# Fitting a Minibinder to Endopeptidase La

How do you cover a helical surface where oily and aromatic side chains lie among charged groups and exposed loop backbone? A binder has to shield the former from water without leaving the latter short of partners. That was the problem posed by this segment of Endopeptidase La, from a Gammaproteobacteria bacterium.

The target: MKAIQKELGEMEDGSNELDELQQKIEEVGMSKEAREKADAELKKLRMMSPMSAEATVVRNYIDWLVQVPWKKRSVYRKTYVKQKKYWKQITMAL

The starting minibinder, 66 residues long, met it with two helices: MSKSKKKKKIVEKLIAKLFKLQAKNFAALIKLAAKDGLSSSTFKKIGKLFKSSFFDIIKKVLKENQ

In silico complex, binder last:
């Protein structure tokens, strides 16, 4: 148990969270395009107040990117077209 | 315009702006993930996160503008 590391991690509250996100981005094996997008969004997030509503939007996007299982290739490529249309309709309803 | 009505309008405009940004980000994610063949279960998982994020945005904006 590393209580000292926990205490040190809390000294830079926003910086610690962002370093964890950066590590996740490196570990999940994103496509090149997705990695470039995640890096750009993380740079924006570092410049924002971590408590702001706008930062929440940016952070949510990075979280979504890291949760996609990039290493599993789907056999449902035709399903992608149906899913895109479905989510586009939900987005328009908002 | 009263102070209360002015503040309500500012909050509503900010929420609308952030909802549009969140929807734009979701569409961009779908494009990126689709090139790698996104599974149906992954679509459902991310869709739930997308829906719940709107409530997070509302709560944050209201808290900041109390």

In each round, a script mutated the running best. All structures were computed, and every verdict on binding was a prediction drawn from a modeled interface, with nothing measured.

## Round 1

Lys60 to Ala with Glu64 to Val was predicted to impair binding. On the binder's second helix, Ala60 still lay against target Ala53, but Val64 gave up glutamate's hydrogen bond to the Ala53 backbone. Valine's side chain cannot form such a bond, which may have contributed.

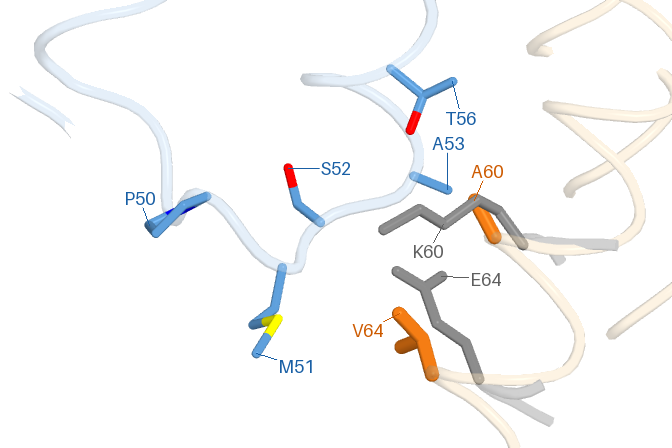
Lys60 to Ala and Glu64 to Val, old side chains gray and new ones orange, with target Met51, Ser52 and Ala53 in blue. Here and below, any dashes link polar atoms that lie close in one sampled model; some don't hold up in repeat predictions, and the text doesn't count them.

## Round 2

Lys35 to Arg with Leu38 to Ala was predicted to improve binding, and both entered the running best. Arg35, on the first helix, kept the salt bridge to target Glu33, though a backbone hydrogen bond to Arg77 disappeared. In the binder's loop, Ala38 let go of target Val68, which binder Ile46 now met. Perhaps the smaller residue let the second helix settle, but neither mutation was tested alone.

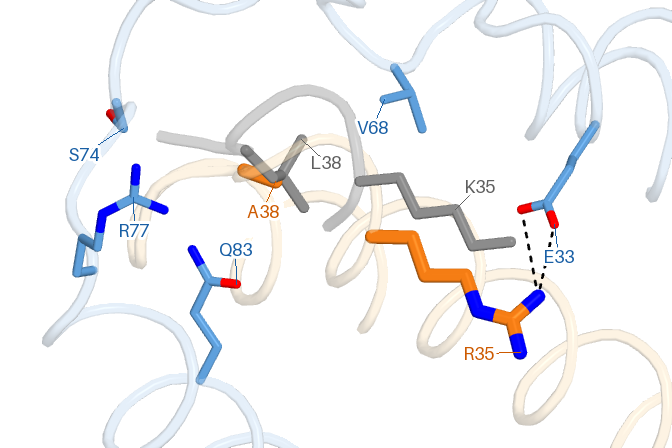
Lys35 to Arg and Leu38 to Ala, with target Glu33, Val68, Ser74 and Arg77.

## Round 3

Lys17 to Arg with Glu64 to Gln left predicted binding essentially unchanged, and neither was kept. Arg17, on the first helix, formed a salt bridge with target Glu54, while Gln64 preserved the bond to the target's Ala53 backbone. An added ion pair may barely repay the cost of displacing water.

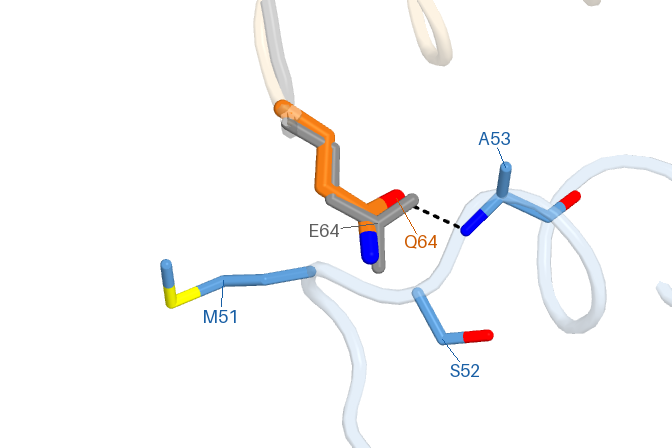
Glu64 to Gln near target Met51, Ser52 and Ala53, with the old binder laid onto the new pose.

## Round 4

Predicted binding was weaker with Leu32 to Phe and Ala34 to Ser, both on the first helix. Phe32 retained target Glu33, Ala34 and Trp70 and added Lys37 and Leu65, while binder position 34 stayed without a lasting partner. The contacts did not explain the loss, though serine generally suits a helix less than alanine.

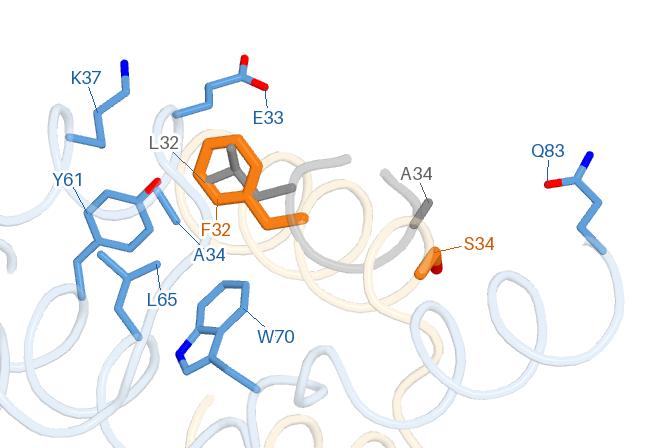
Leu32 to Phe and Ala34 to Ser, with target Glu33, Lys37, Leu65 and Trp70.

## Round 5

Asp36 to Asn, on its own, was predicted to destabilize the complex. At the end of the first helix, the amide still rested on target Trp70 but lost aspartate's hydrogen bond to the Lys71 backbone. Binder Leu49 also parted from target Gln67. The charged carboxylate was probably the better partner for this target loop.

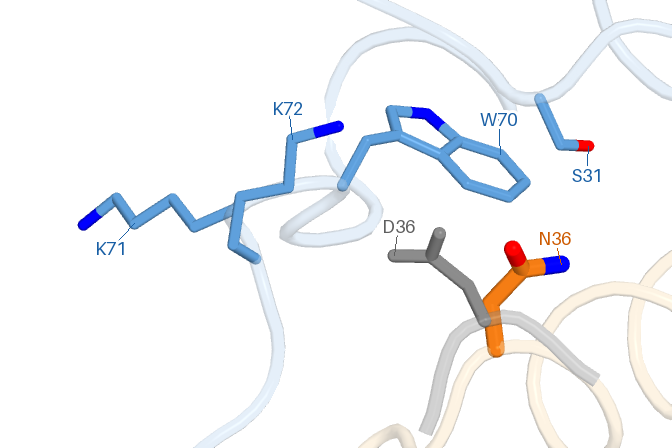
Asp36 to Asn beside target Trp70 and Lys71.

## Round 6

Ile30 to Lys with Leu32 to Ile was predicted to diminish binding. On the first helix, position 30 lost its contact with target Trp87, whereas Ile32 kept leucine's partners. The cost could have come from the new charge or from isoleucine's different branching.

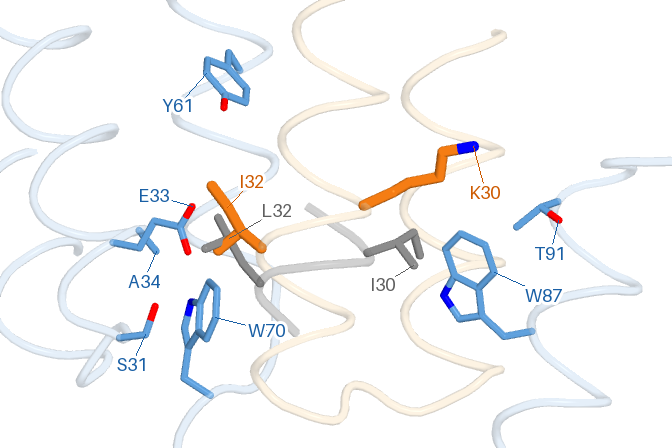
Ile30 to Lys and Leu32 to Ile, with target Glu33, Ala34, Trp70 and Trp87.

## Round 7

With Phe43 to Met, predicted binding was much weaker. The ring, on the second helix, had leaned on target Gln83, and methionine found no steady partner. Both are hydrophobic, so the ring's shape or rigidity seemed to matter.

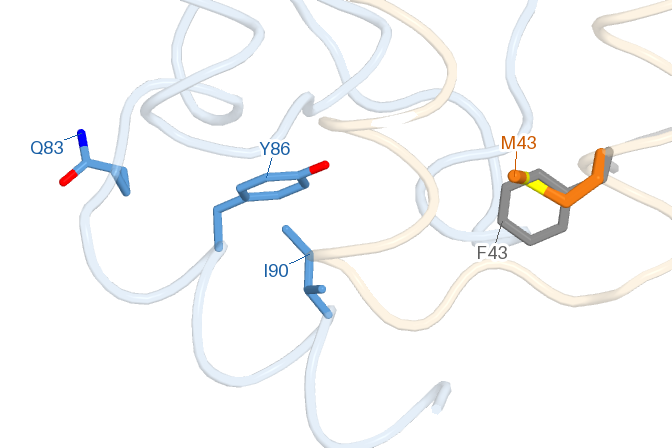
Phe43 to Met near target Gln83, Tyr86 and Ile90.

## Round 8

Ile30 to Val made no appreciable difference to predicted binding and was not retained. The shorter side chain no longer reached target Trp87. That contact therefore looked dispensable, and its loss alone was unlikely to explain round 6.

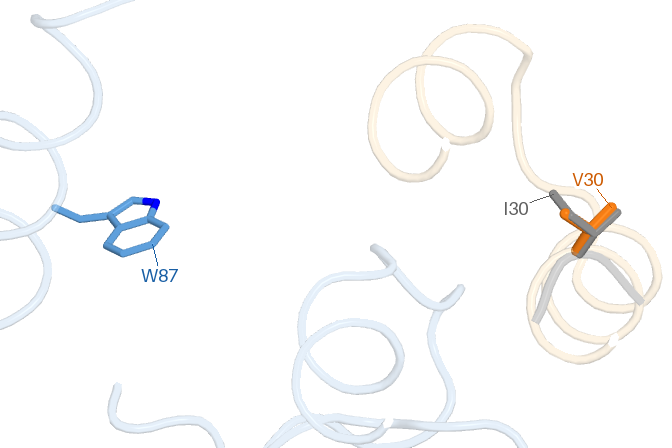
Ile30 to Val beside target Trp87.

## Round 9

Phe43 to Lys with Ser53 to Asn was predicted to impair binding severely. On the second helix, Phe43 had touched target Gln83, and Ser53 had grazed Asn60 and Trp64. The variant could not be placed reliably, so its contacts were unknown. Round 7 made the missing ring a reasonable suspect.

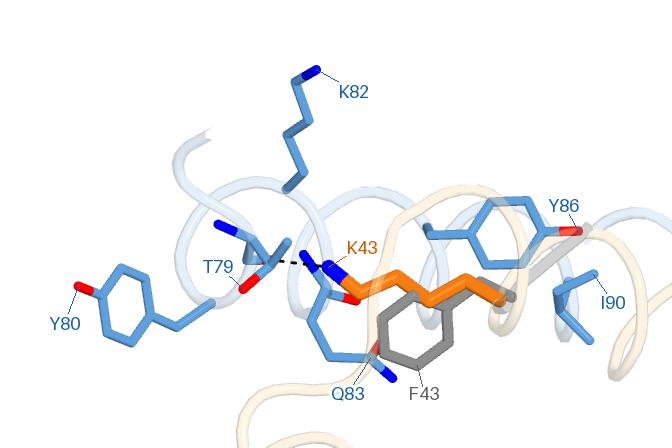
Phe43 to Lys, with target Thr79, Gln83 and Tyr86.

## Round 10

Asn25 to Arg with Glu64 to Thr was predicted to destabilize the complex greatly. Arg25, on the first helix, kept target Tyr61, reached Val57 and formed a salt bridge with Glu41, but also approached the positive Lys44. Thr64 lost the bond to the target's Ala53 backbone. Repulsion, the missing bond or both may have outweighed the gains.

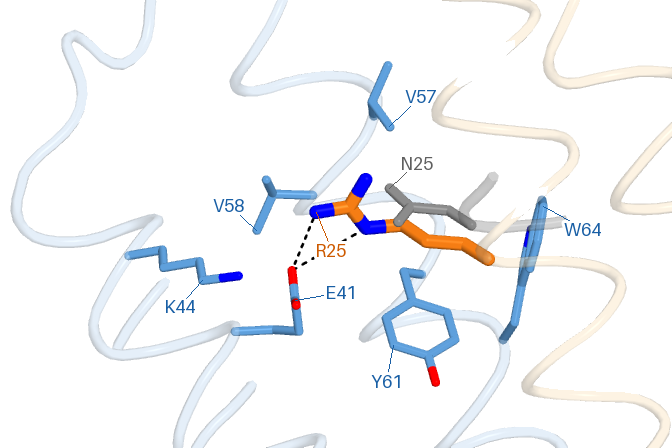
Asn25 to Arg among target Glu41, Lys44, Val57 and Tyr61.

## Round 11

Leu49 to Phe was predicted to diminish binding sharply. From the second helix, leucine had nestled against target Trp64 and Gln67. No trustworthy arrangement emerged for the variant, possibly because the ring was too bulky for that space.

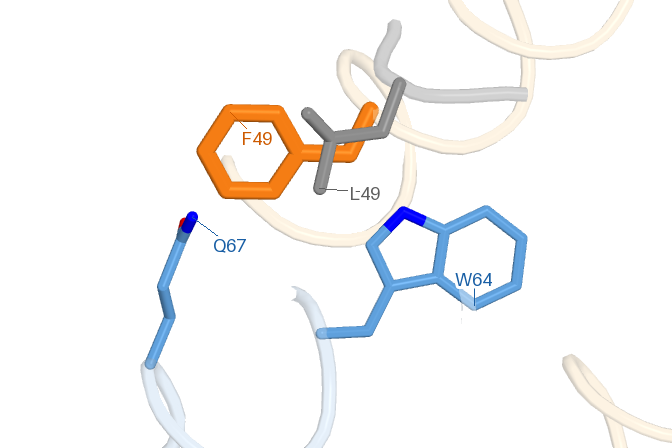
Leu49 to Phe beside target Trp64 and Gln67.

## Round 12

Gln22 to Thr with Glu64 to Asn was predicted to stabilize the complex, and both were carried forward. Thr22, on the first helix, stayed against target Trp64. The shorter Asn64 hydrogen-bonded to the target backbone at Met51 instead of Ala53. Among other changes, binder Phe43 gained target Trp87, while binder Leu18 lost Ala53, Glu54 and Val57. The relocated bond may have helped, but the credit could not be divided.

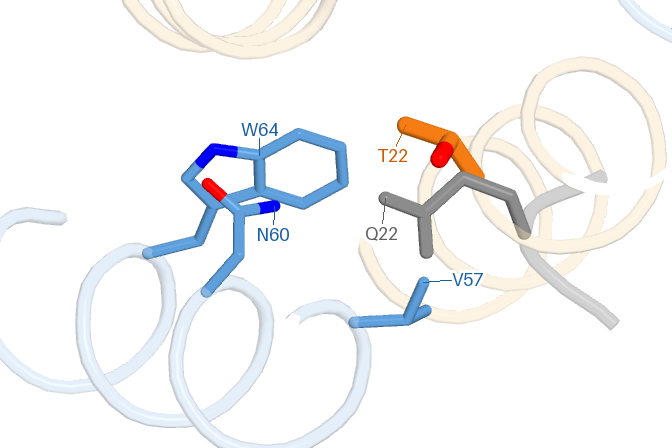
Gln22 to Thr near target Val57, Asn60 and Trp64.

## Round 13

Predicted binding was far weaker after Leu49 to Lys. Leucine's fit against target Trp64 and Gln67 gave way to a complex too uncertain to interpret. Together with round 11, this suggested a need for a nonpolar side chain of moderate size.

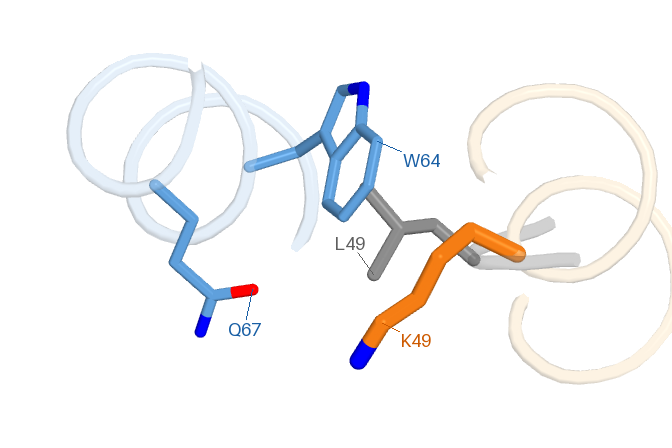
Leu49 to Lys beside target Trp64 and Gln67.

## Round 14

Ser40 to Asp with Phe43 to Leu was predicted to impair binding heavily. Early in the second helix, Asp40 hydrogen-bonded to target Thr79, which serine had only brushed. Leu43 kept target Gln83 but traded Trp87 for Thr79, and binder Ser53 and Ile57 lost target Asn60. Once again, removing the ring was a plausible cause, although it was not isolated here.

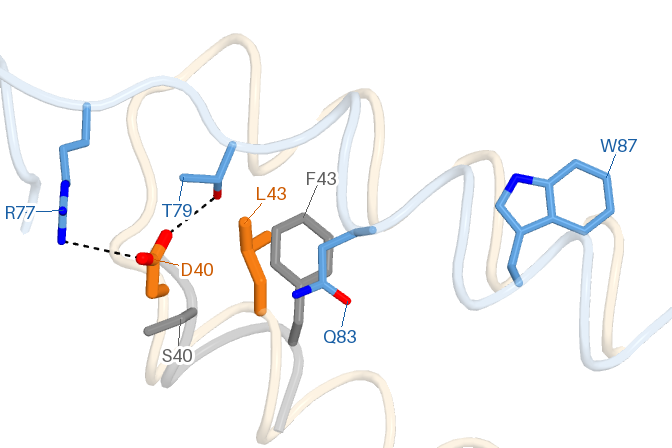
Ser40 to Asp and Phe43 to Leu, with target Thr79, Gln83 and Trp87.

## Round 15

Phe43 to Glu with Ile57 to Arg was predicted to destabilize the complex severely. Phe43 had rested on target Gln83 and Trp87, and Ile57 on Thr56 and Asn60. The variant had no dependable placement. Putting charges at these hydrophobic positions probably disrupted the second helix's packing.

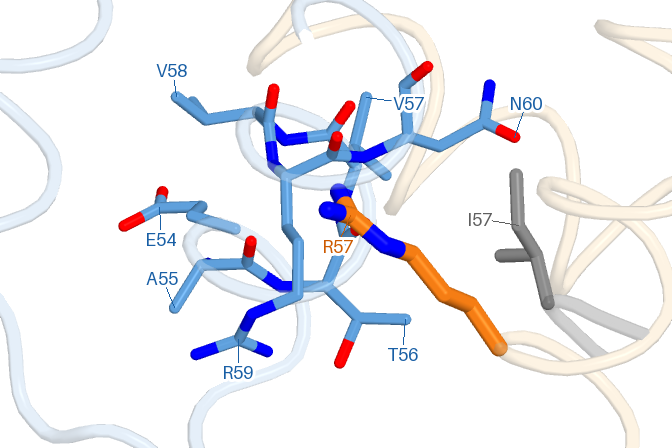
Ile57 to Arg near target Thr56, Val57 and Asn60, with the variant laid onto the earlier design's pose.

## Round 16

Predicted binding was weaker with Phe26 to Arg and Leu29 to Ile, in the first helix. Arg26 kept target Trp64 but lost Trp87 and Leu94. Ile29 held target Trp64, Leu65 and Val68 but lost Trp70. Binder Asp36's salt bridge to target Arg73 also broke. Thinner hydrophobic packing, from either mutation, was a likely contributor.

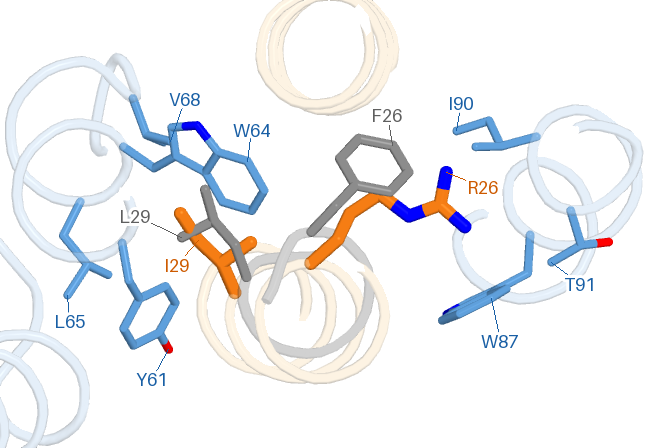
Phe26 to Arg and Leu29 to Ile, with target Trp64, Leu65, Val68 and Trp87.

## Round 17

Leu14 to Gln was predicted to boost binding and joined the running best. On the first helix, leucine had lacked a steady partner, and glutamine only skimmed target Ala53 and Glu54. The binder shifted, however, and its Leu18 regained target Ala53, Glu54 and Val57, while some contacts elsewhere lapsed. The benefit thus appeared to be indirect.

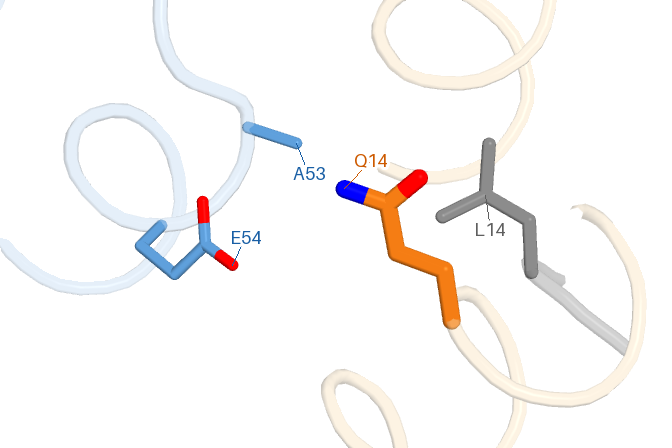
Leu14 to Gln near target Ala53 and Glu54.

## What the predictions favored

The overall best came from round 17 and carried Leu14 to Gln, Gln22 to Thr, Lys35 to Arg, Leu38 to Ala and Glu64 to Asn. Its interface was modeled with confidence, and its predicted binding was far stronger than at the start.

The final design: MSKSKKKKKIVEKQIAKLFKLTAKNFAALIKLAARDGASSSTFKKIGKLFKSSFFDIIKKVLKNNQ

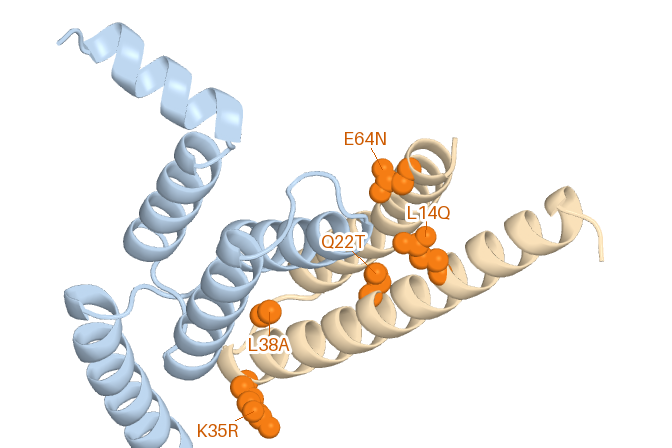
The final complex, target pale blue and binder pale orange, with side chains that differ from the start as orange spheres.

So what did this target want? The predictions favored a hydrophobic center, with binder Leu18, Leu21 and Ile57 on target Val57, binder Phe26, Leu29, Leu49 and Phe50 around target Trp64, and binder Leu32 on target Trp70. At the edges they favored polar partners: binder Arg35 for target Glu33, binder Asp36 for target Arg73 and the Lys71 backbone, and a side chain at binder position 64 that hydrogen-bonded to target backbone.

They also favored keeping binder Phe43. Every variant without it fared far worse, although the final contacts did not show why. Finally, they argued against a ring or a positive charge at binder position 49, against neutralizing Asp36, and against trusting an added contact or salt bridge to bring a gain.